The target was sulfurtransferase complex subunit TusB from Halomonas.

Target sequence: MILHILNRAPASGPVASQALMAMKDEDTLLLIEDAVLAIMFPDWEGWQQLEGRIYLLEEDVRARGLENAVNHDACCCINVDAFVDLTERATQSVSWF

Starting nanobody, numbered sequentially along the chain: QVQLQESGGGLVQAGGSLRLSCAASGSNISNQPNGWYRQAPGKLRELVAAIQGGDSTYYADSVKGRFTISRDNAKNTVYLQMNSLKAEDTAVYYCNALEREGPRPKFYWGQGTQVTVSS

In silico complex, binder last:
């Protein structure tokens, strides 16, 4: 399992699409910083392609006032401790900045 | 039920300005995330600007410095000020509001307002 980490919104250029193209079926995606704005894109292909293999860093969600927009059927908010645990369980982490 | 009415679109010359309004009824949009989106013919709907629950703002790179999102909580209305308009800004503009009914937010959309920028 590879952990992919993204910090750019889907609308901010090609980086989100590049991450989706590189992900395999067992991989997970963590959204941090401005990437949490994907919540404002309900039609973003990542929601269906990943089928709930998406995590959001909860402090970035709270900092942007996005708690009410989170689709809890499609993703999971995690704190920093859970993020560290996820990186320790992953074979490799890849950053898409 | 939440209803959204966009207004303020129209025909404008390149370099001109328009202000779009999105009036909400049936729900209080204060302190909620709201967005302005646009869809040109043959293209996917894109997020142009958002105002977040803490009044922080986001802008797509293509509109930074030219567009300003704001809201008036007393009028339950979100605005998009569009300056220095270009032909590529031609699109139908939509606003959204959200309502949470359990684990999934529901996004409500207006019918849109056409913006046409001519040279």
């Amino acid at each position: 399992m590879i952990l992919h980490i993204l910090n750019r919104a889907p609308a901010s250029g090609p980086v989100a699409s590049q991450a989706l193209m590189a992900m395999k079926d067992e991989d997970t995606l963590l959204l941090i910083e401005d990437a949490v704005l994907a919540i404002m894109f309900p039609d973003w292909e990542g929601w269906q392609q990943l089928e709930g293999r998406i995590y959001l860093l909860e402090e970035d969600v709270r900092a942007r006032g996005l708690e009410n927009a989170v689709n809890h059927d499609a993703c999971c908010c995690i704190n920093v401790d859970a993020f560290v645990d996820l990186t320790e369980r992953a074979t490799q982490s890849v950053s898409w900045f | 039920q939440v209803q959204l009415q966009e207004s303020g679109g129209g025909l404008v010359q390149a370099g001109g300005s328009l202000r779009l309004s999105c009036a909400a009824s049936g729900s209080n949009i204060s302190n909620q995330p709201n967005g302005w989106y646009r869809q040109a013919p043959g293209k996917l709907r894109e997020l142009v600007a958002a105002i977040q629950g803490g009044d922080s703002t986001y802008y797509a790179d293509s509109v930074k410095g030219r567009f300003t999102i704001s809201r008036d909580n007393a009028k339950n209305t979100v605005y998009l000020q569009m300056n220095s308009l270009k032909a590529e800004d031609t699109a139908v503009y939509y606003c959204n509001a959200l309502e949470r009914e359990g684990p999934r937010p529901k996004f409500y959309w207006g019918q849109g307002t056409q913006v046409t920028v001519s040279s």

All structures and binding effects below were computed, not measured in a laboratory.

## Mutant 1: Gln52 to Met

Editing Gln52 to Met in the nanobody's CDR2 was predicted to gain affinity over the starting design, the first template. Glutamine had rested against target Arg64, whereas methionine reached target Leu37 and Leu66. A flexible, nonpolar side chain probably suited these helical leucines better, although CDR3 gave up some packing against target Asn71 and Asp73. This mutant became the template.

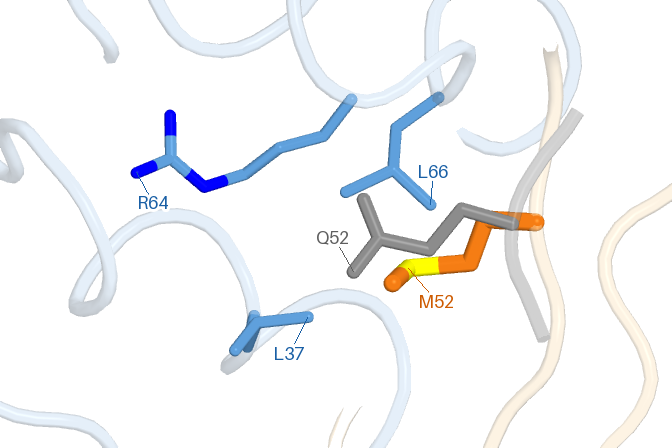
Gln52 to Met near target Leu37, Arg64 and Leu66, with the old side chain gray, the new one orange and target residues blue. Only one of the repeated predictions is pictured each time, with dashes for its possible hydrogen bonds; the text counts only contacts that most of the models share.

## Mutant 2: Gly35 to Tyr, Tyr58 to Phe

Combining Gly35 to Tyr (CDR1) with Tyr58 to Phe (CDR2) gave far weaker predicted binding, and the complex could not be modelled reliably. In the template, Gly35 grazed target Met40 and Tyr58 lay against target Leu37. A ring replacing glycine may have crowded the interface, but its effect could not be separated from losing the Tyr58 hydroxyl. Neither edit was kept.

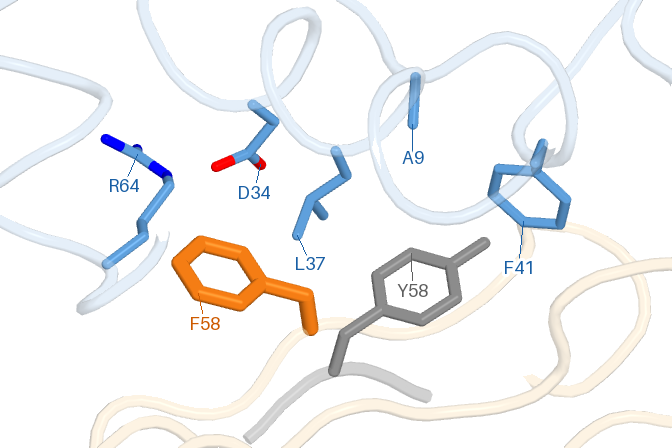
Tyr58 to Phe near target Leu37, Phe41 and Arg64.

## Mutant 3: Arg100 to Ile

With Arg100 to Ile in CDR3, predicted binding went down. Arginine had hydrogen-bonded to the backbone of target Asn68 and Val70, while isoleucine merely leaned on Asn68. This stretch of backbone apparently needed a polar partner, and a new backbone bond between binder Gly53 and target Arg64 did not compensate. Arg100 stayed.

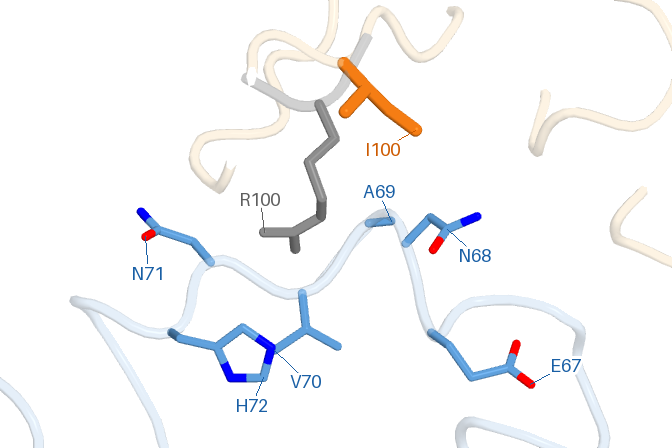
Arg100 to Ile near target Asn68 and Val70.

## Mutant 4: Pro33 to Tyr

For Pro33 to Tyr in CDR1, computed affinity fell relative to the template. Tyrosine retained proline's contacts with target Met40 and Leu66, reached Ala69 and hydrogen-bonded to the Gly65 backbone, while binder Pro105 lost touch with target Val70. The added contacts did not explain the decline; proline's compactness or rigidity may have mattered more, and it was retained.

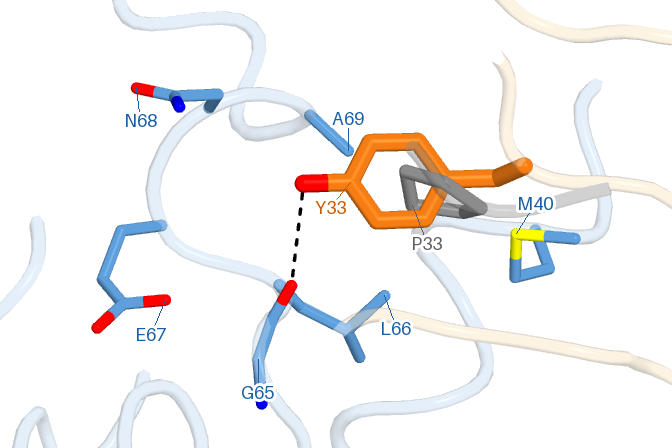
Pro33 to Tyr near target Met40, Gly65, Leu66 and Ala69.

## Mutant 5: Pro105 to Gln

The CDR3 mutant Pro105 to Gln was expected to roughly keep the template's affinity. Proline had covered target Ala69, Val70 and Asn71. Glutamine remained against Asn71 and hydrogen-bonded to the Ala69 backbone, and binder Pro33 also reached Ala69. The exchange of packing for a polar bond seemed about even, and the template was unchanged.

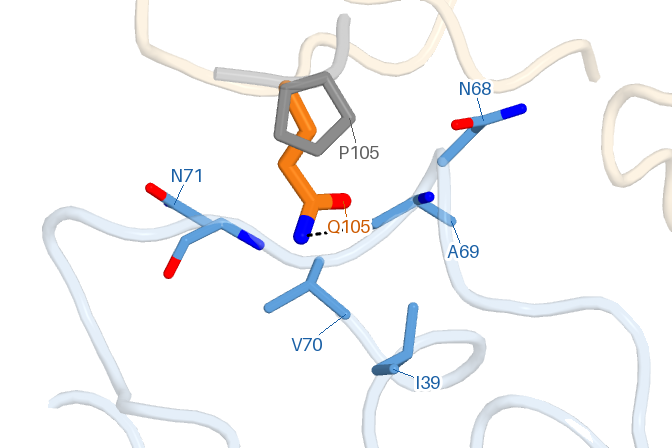
Pro105 to Gln near target Ala69, Val70 and Asn71.

## Mutant 6: Leu98 to Ser

Leu98 to Ser in CDR3 showed weaker modelled binding than the template. Leucine had sat against target Ala69, whereas serine made no lasting contact. Binder Pro33 picked up Ala69, but the small, polar serine probably left a nonpolar space poorly filled. The edit was dropped.

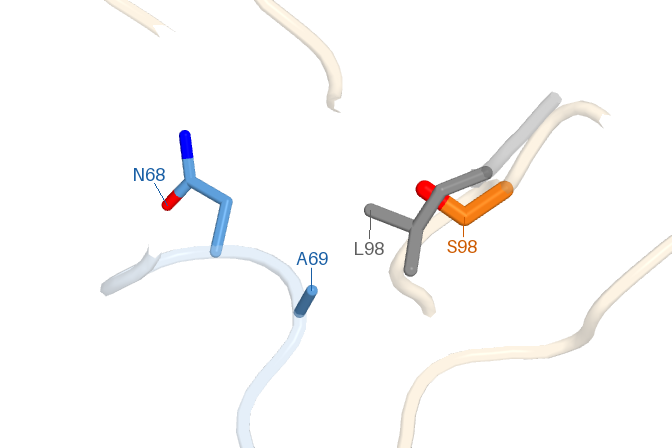
Leu98 to Ser near target Asn68 and Ala69.

## Mutant 7: Arg104 to Gly

With Arg104 to Gly in CDR3, predicted binding stayed about the same. Arginine's packing and salt bridge with target Asp73 both disappeared, while framework Leu47 gained contact with target Met40. The charge pair apparently contributed little, as is common where water competes for both partners. The template retained Arg104.

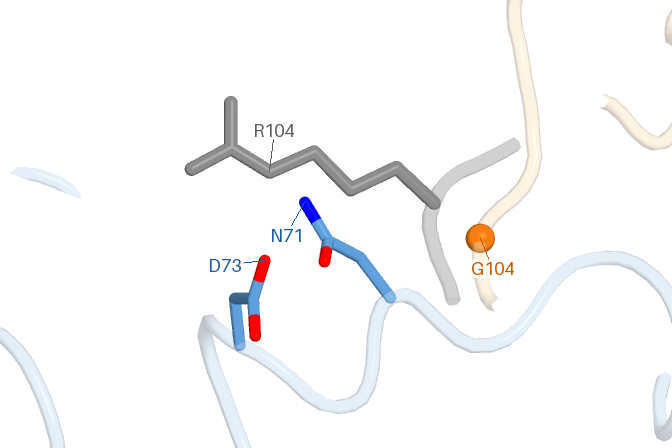
Arg104 to Gly near target Asn71 and Asp73.

## Mutant 8: Phe107 to Ala

For Phe107 to Ala in CDR3, expected affinity fell. The phenyl ring had lain against target Pro42, and alanine no longer engaged the target. Aromatic rings pair well with proline, and new contact between binder Leu98 and target Met40 seemingly could not replace that pairing. Phe107 was retained.

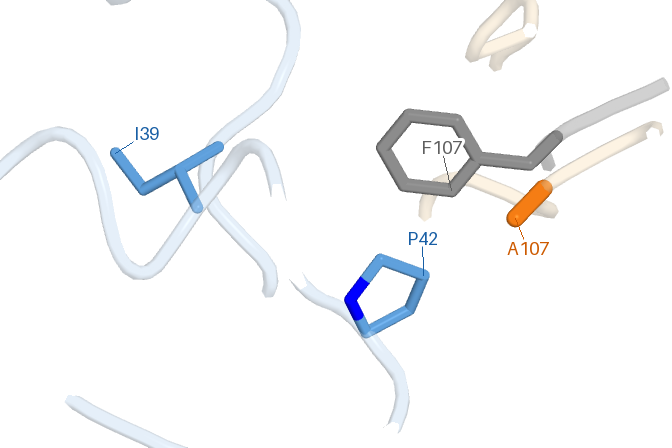
Phe107 to Ala near target Ile39 and Pro42.

## Mutant 9: Gly102 to Arg, Lys106 to Arg

The CDR3 mutant combining Gly102 to Arg and Lys106 to Arg was predicted to hold affinity near the template's. Neither position engaged the target consistently before or after, so the added positive charge presumably found no partner. Neither edit was carried forward.

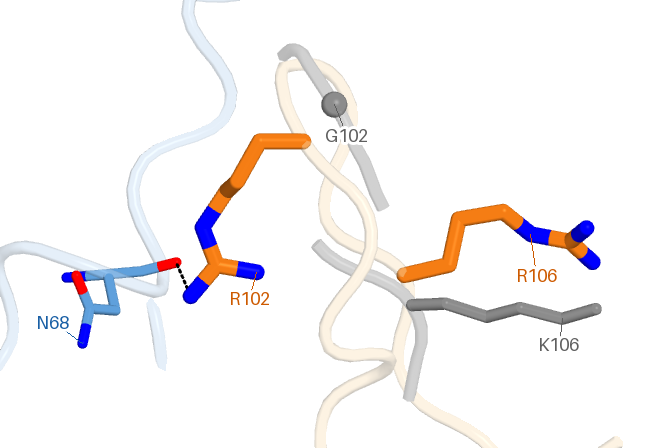
Gly102 to Arg and Lys106 to Arg, shown with target Asn68.

## Mutant 10: Gly53 to Arg, Leu98 to Arg

Gly53 to Arg (CDR2) together with Leu98 to Arg (CDR3) showed weaker computed binding. Gly53 had only brushed target Arg64 and Gly65; Arg53 met Gly65 and formed a salt bridge with target Glu67. Arg98 traded target Ala69 for Met40 and a hydrogen bond to the Ile39 backbone, and binder Met52 lost target Leu37. The polar gains may not have repaid the lost nonpolar contacts, though neither edit could be singled out. Both were dropped.

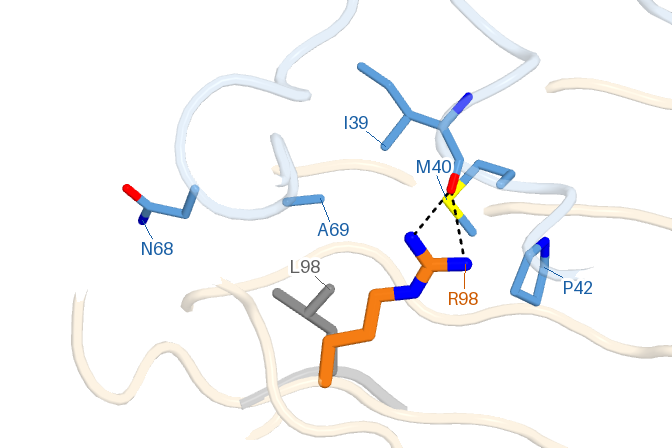
Leu98 to Arg near target Ile39, Met40 and Ala69.

## Mutant 11: Asn34 to Val, Arg104 to Lys

With Asn34 to Val (CDR1) and Arg104 to Lys (CDR3), predicted binding went up. Valine, like asparagine, only skimmed target Met40, and lysine kept the salt bridge to target Asp73 with less packing. Elsewhere, binder Tyr37 met target Phe41, Ala50 met target Met40, and Leu47 switched from target Phe41 to Leu37. The nanobody may have settled differently, but neither edit could be credited alone. This mutant became the template.

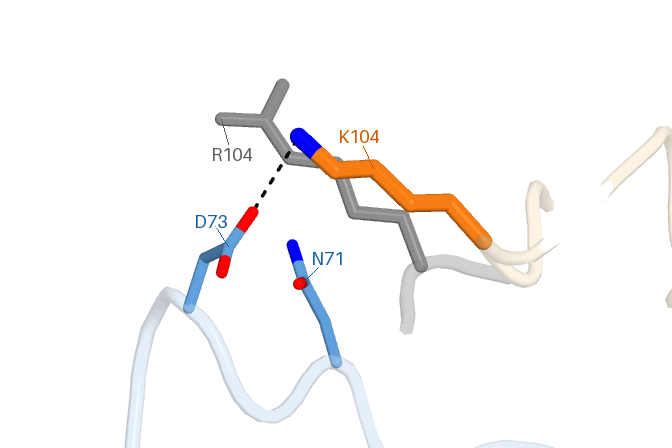
Arg104 to Lys near target Asn71 and Asp73.

## Mutant 12: Gly53 to Ser

For Gly53 to Ser in CDR2, modelled affinity fell. In this template, glycine made a backbone-to-backbone hydrogen bond with target Arg64; serine lost it and rested against target Gly65. Such a close approach of the two chains probably worked best without a side chain, so Gly53 stayed.

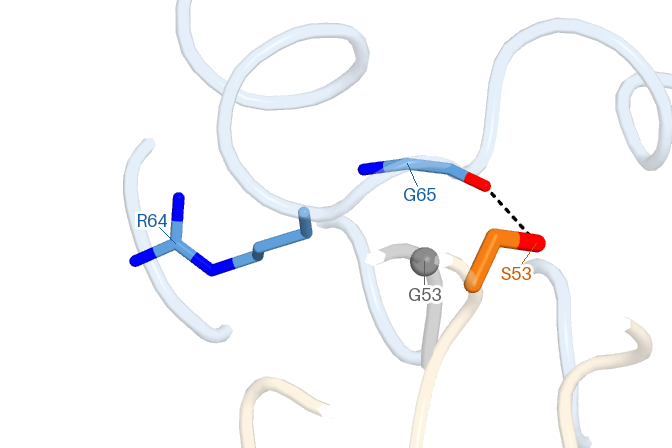
Gly53 to Ser near target Arg64 and Gly65.

## Mutant 13: Leu98 to Val

The CDR3 mutant Leu98 to Val was predicted to lose affinity. Valine still touched target Ala69, and binder Arg100 gained a bond to the target Val70 backbone, but the Tyr37, Leu47 and Ala50 contacts acquired in mutant 11 reverted. As with serine, a shorter side chain may have filled the site less well. Leucine was kept.

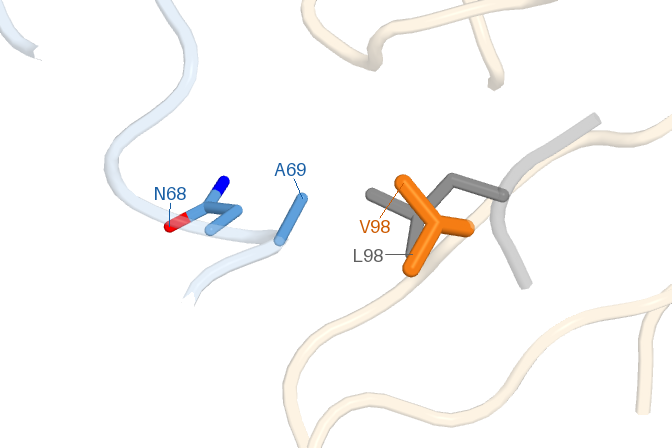
Leu98 to Val near target Asn68 and Ala69.

## Mutant 14: Ser56 to Pro

Ser56 to Pro in CDR2 showed weaker predicted binding than the template. Both residues made only glancing contact with target Ala63 and Arg64. However, binder Met52 lost contact with target Met40, and Gly53 lost its backbone bond to target Arg64, suggesting that proline distorted the loop. The edit was not retained.

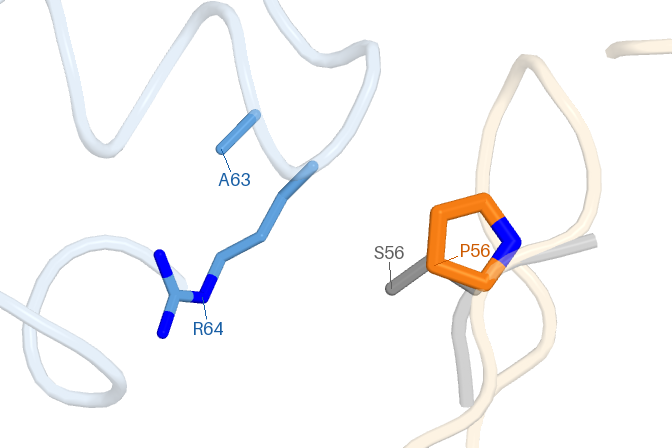
Ser56 to Pro near target Ala63 and Arg64.

## Mutant 15: Glu99 to Ile

With Glu99 to Ile in CDR3, computed binding went up. Neither residue held a contact with the target. Framework Arg45 gained a salt bridge with target Asp43, and binder Gly53 bonded to the target Gly65 backbone. The Tyr37, Leu47 and Ala50 contacts reverted as in mutant 13, so they did not track the outcome. The benefit was probably indirect, through loop shape or removal of a negative charge. This mutant became the template.

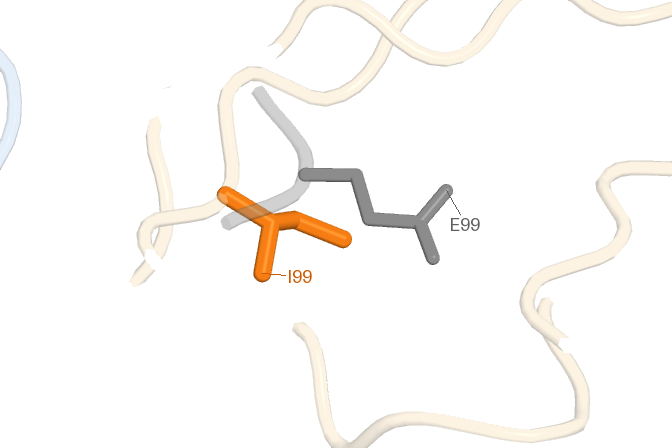
Glu99 to Ile, with no target residue close enough to be drawn.

## Mutant 16: Leu98 to Arg

For Leu98 to Arg alone in CDR3, predicted affinity fell. Leucine had contacted target Ala69; arginine lay against both Ile39 and Ala69 and hydrogen-bonded to their backbones. Placing a charge among these nonpolar residues probably cost more than the bonds returned. The template was unchanged.

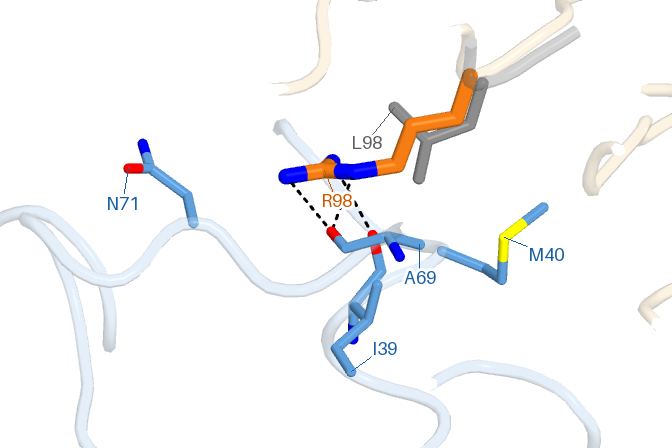
Leu98 to Arg near target Ile39, Met40 and Ala69.

## Mutant 17: Ser56 to Asp, Phe107 to Met

The mutant pairing Ser56 to Asp (CDR2) with Phe107 to Met (CDR3) was expected to lose affinity. Ser56 had rested on target Arg64 in this template, whereas aspartate only grazed Ala63 and Arg64 and formed no salt bridge. Methionine preserved contact with target Pro42 but lacked a flat ring. Either edit could have been responsible, and neither was kept.

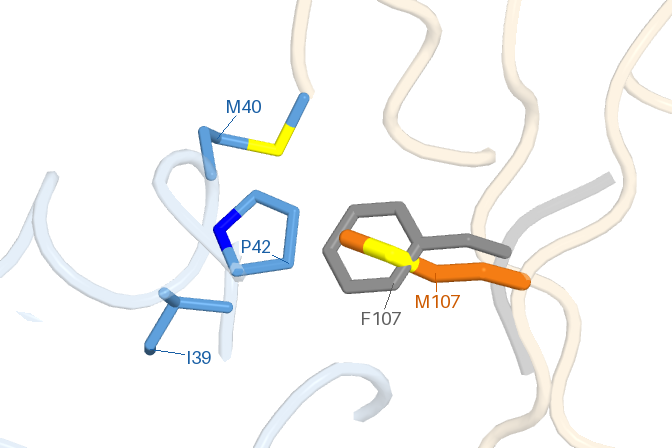
Phe107 to Met near target Ile39, Met40 and Pro42.

## Final design and target preferences

The best design was mutant 15, carrying Asn34 to Val, Gln52 to Met, Glu99 to Ile and Arg104 to Lys. Its predicted binding was far stronger than that of the starting nanobody, and its interface was modelled with confidence.

Final sequence: QVQLQESGGGLVQAGGSLRLSCAASGSNISNQPVGWYRQAPGKLRELVAAIMGGDSTYYADSVKGRFTISRDNAKNTVYLQMNSLKAEDTAVYYCNALIREGPKPKFYWGQGTQVTVSS

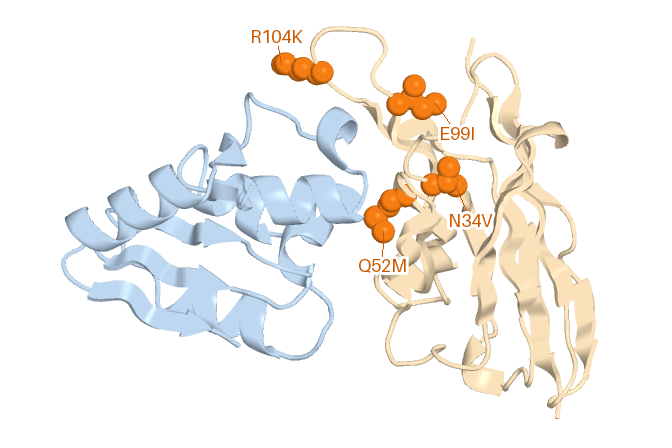
The final complex, with the target pale blue, the binder pale orange and side chains that differ from the start as orange spheres.

The predictions favored well-fitted nonpolar side chains over the target's hydrophobic surface: Met52 on Leu37 and Leu66, compact Pro33 on Met40 and Leu66, Leu98 on Ala69, and aromatic Phe107 on Pro42. Binder Tyr58 and Leu47 also covered target Phe41, though neither was tested alone.

The favored polar contacts were to the target's backbone, with Arg100 donating hydrogen bonds to Asn68 and Val70, and Gly53 approaching Arg64 and Gly65 without a side chain in the way. Binder position 105 tolerated glutamine, and the salt bridge from position 104 to target Asp73 appeared dispensable. Away from direct contact, isoleucine was preferred to glutamate at binder position 99.

The predictions disfavored shortening or charging Leu98, removing the ring of Phe107, making position 100 nonpolar, enlarging Pro33 or Gly53, placing proline at 56 and, most strongly, combining Tyr35 with Phe58. Extra hydrogen bonds or salt bridges did not by themselves signal better predicted binding.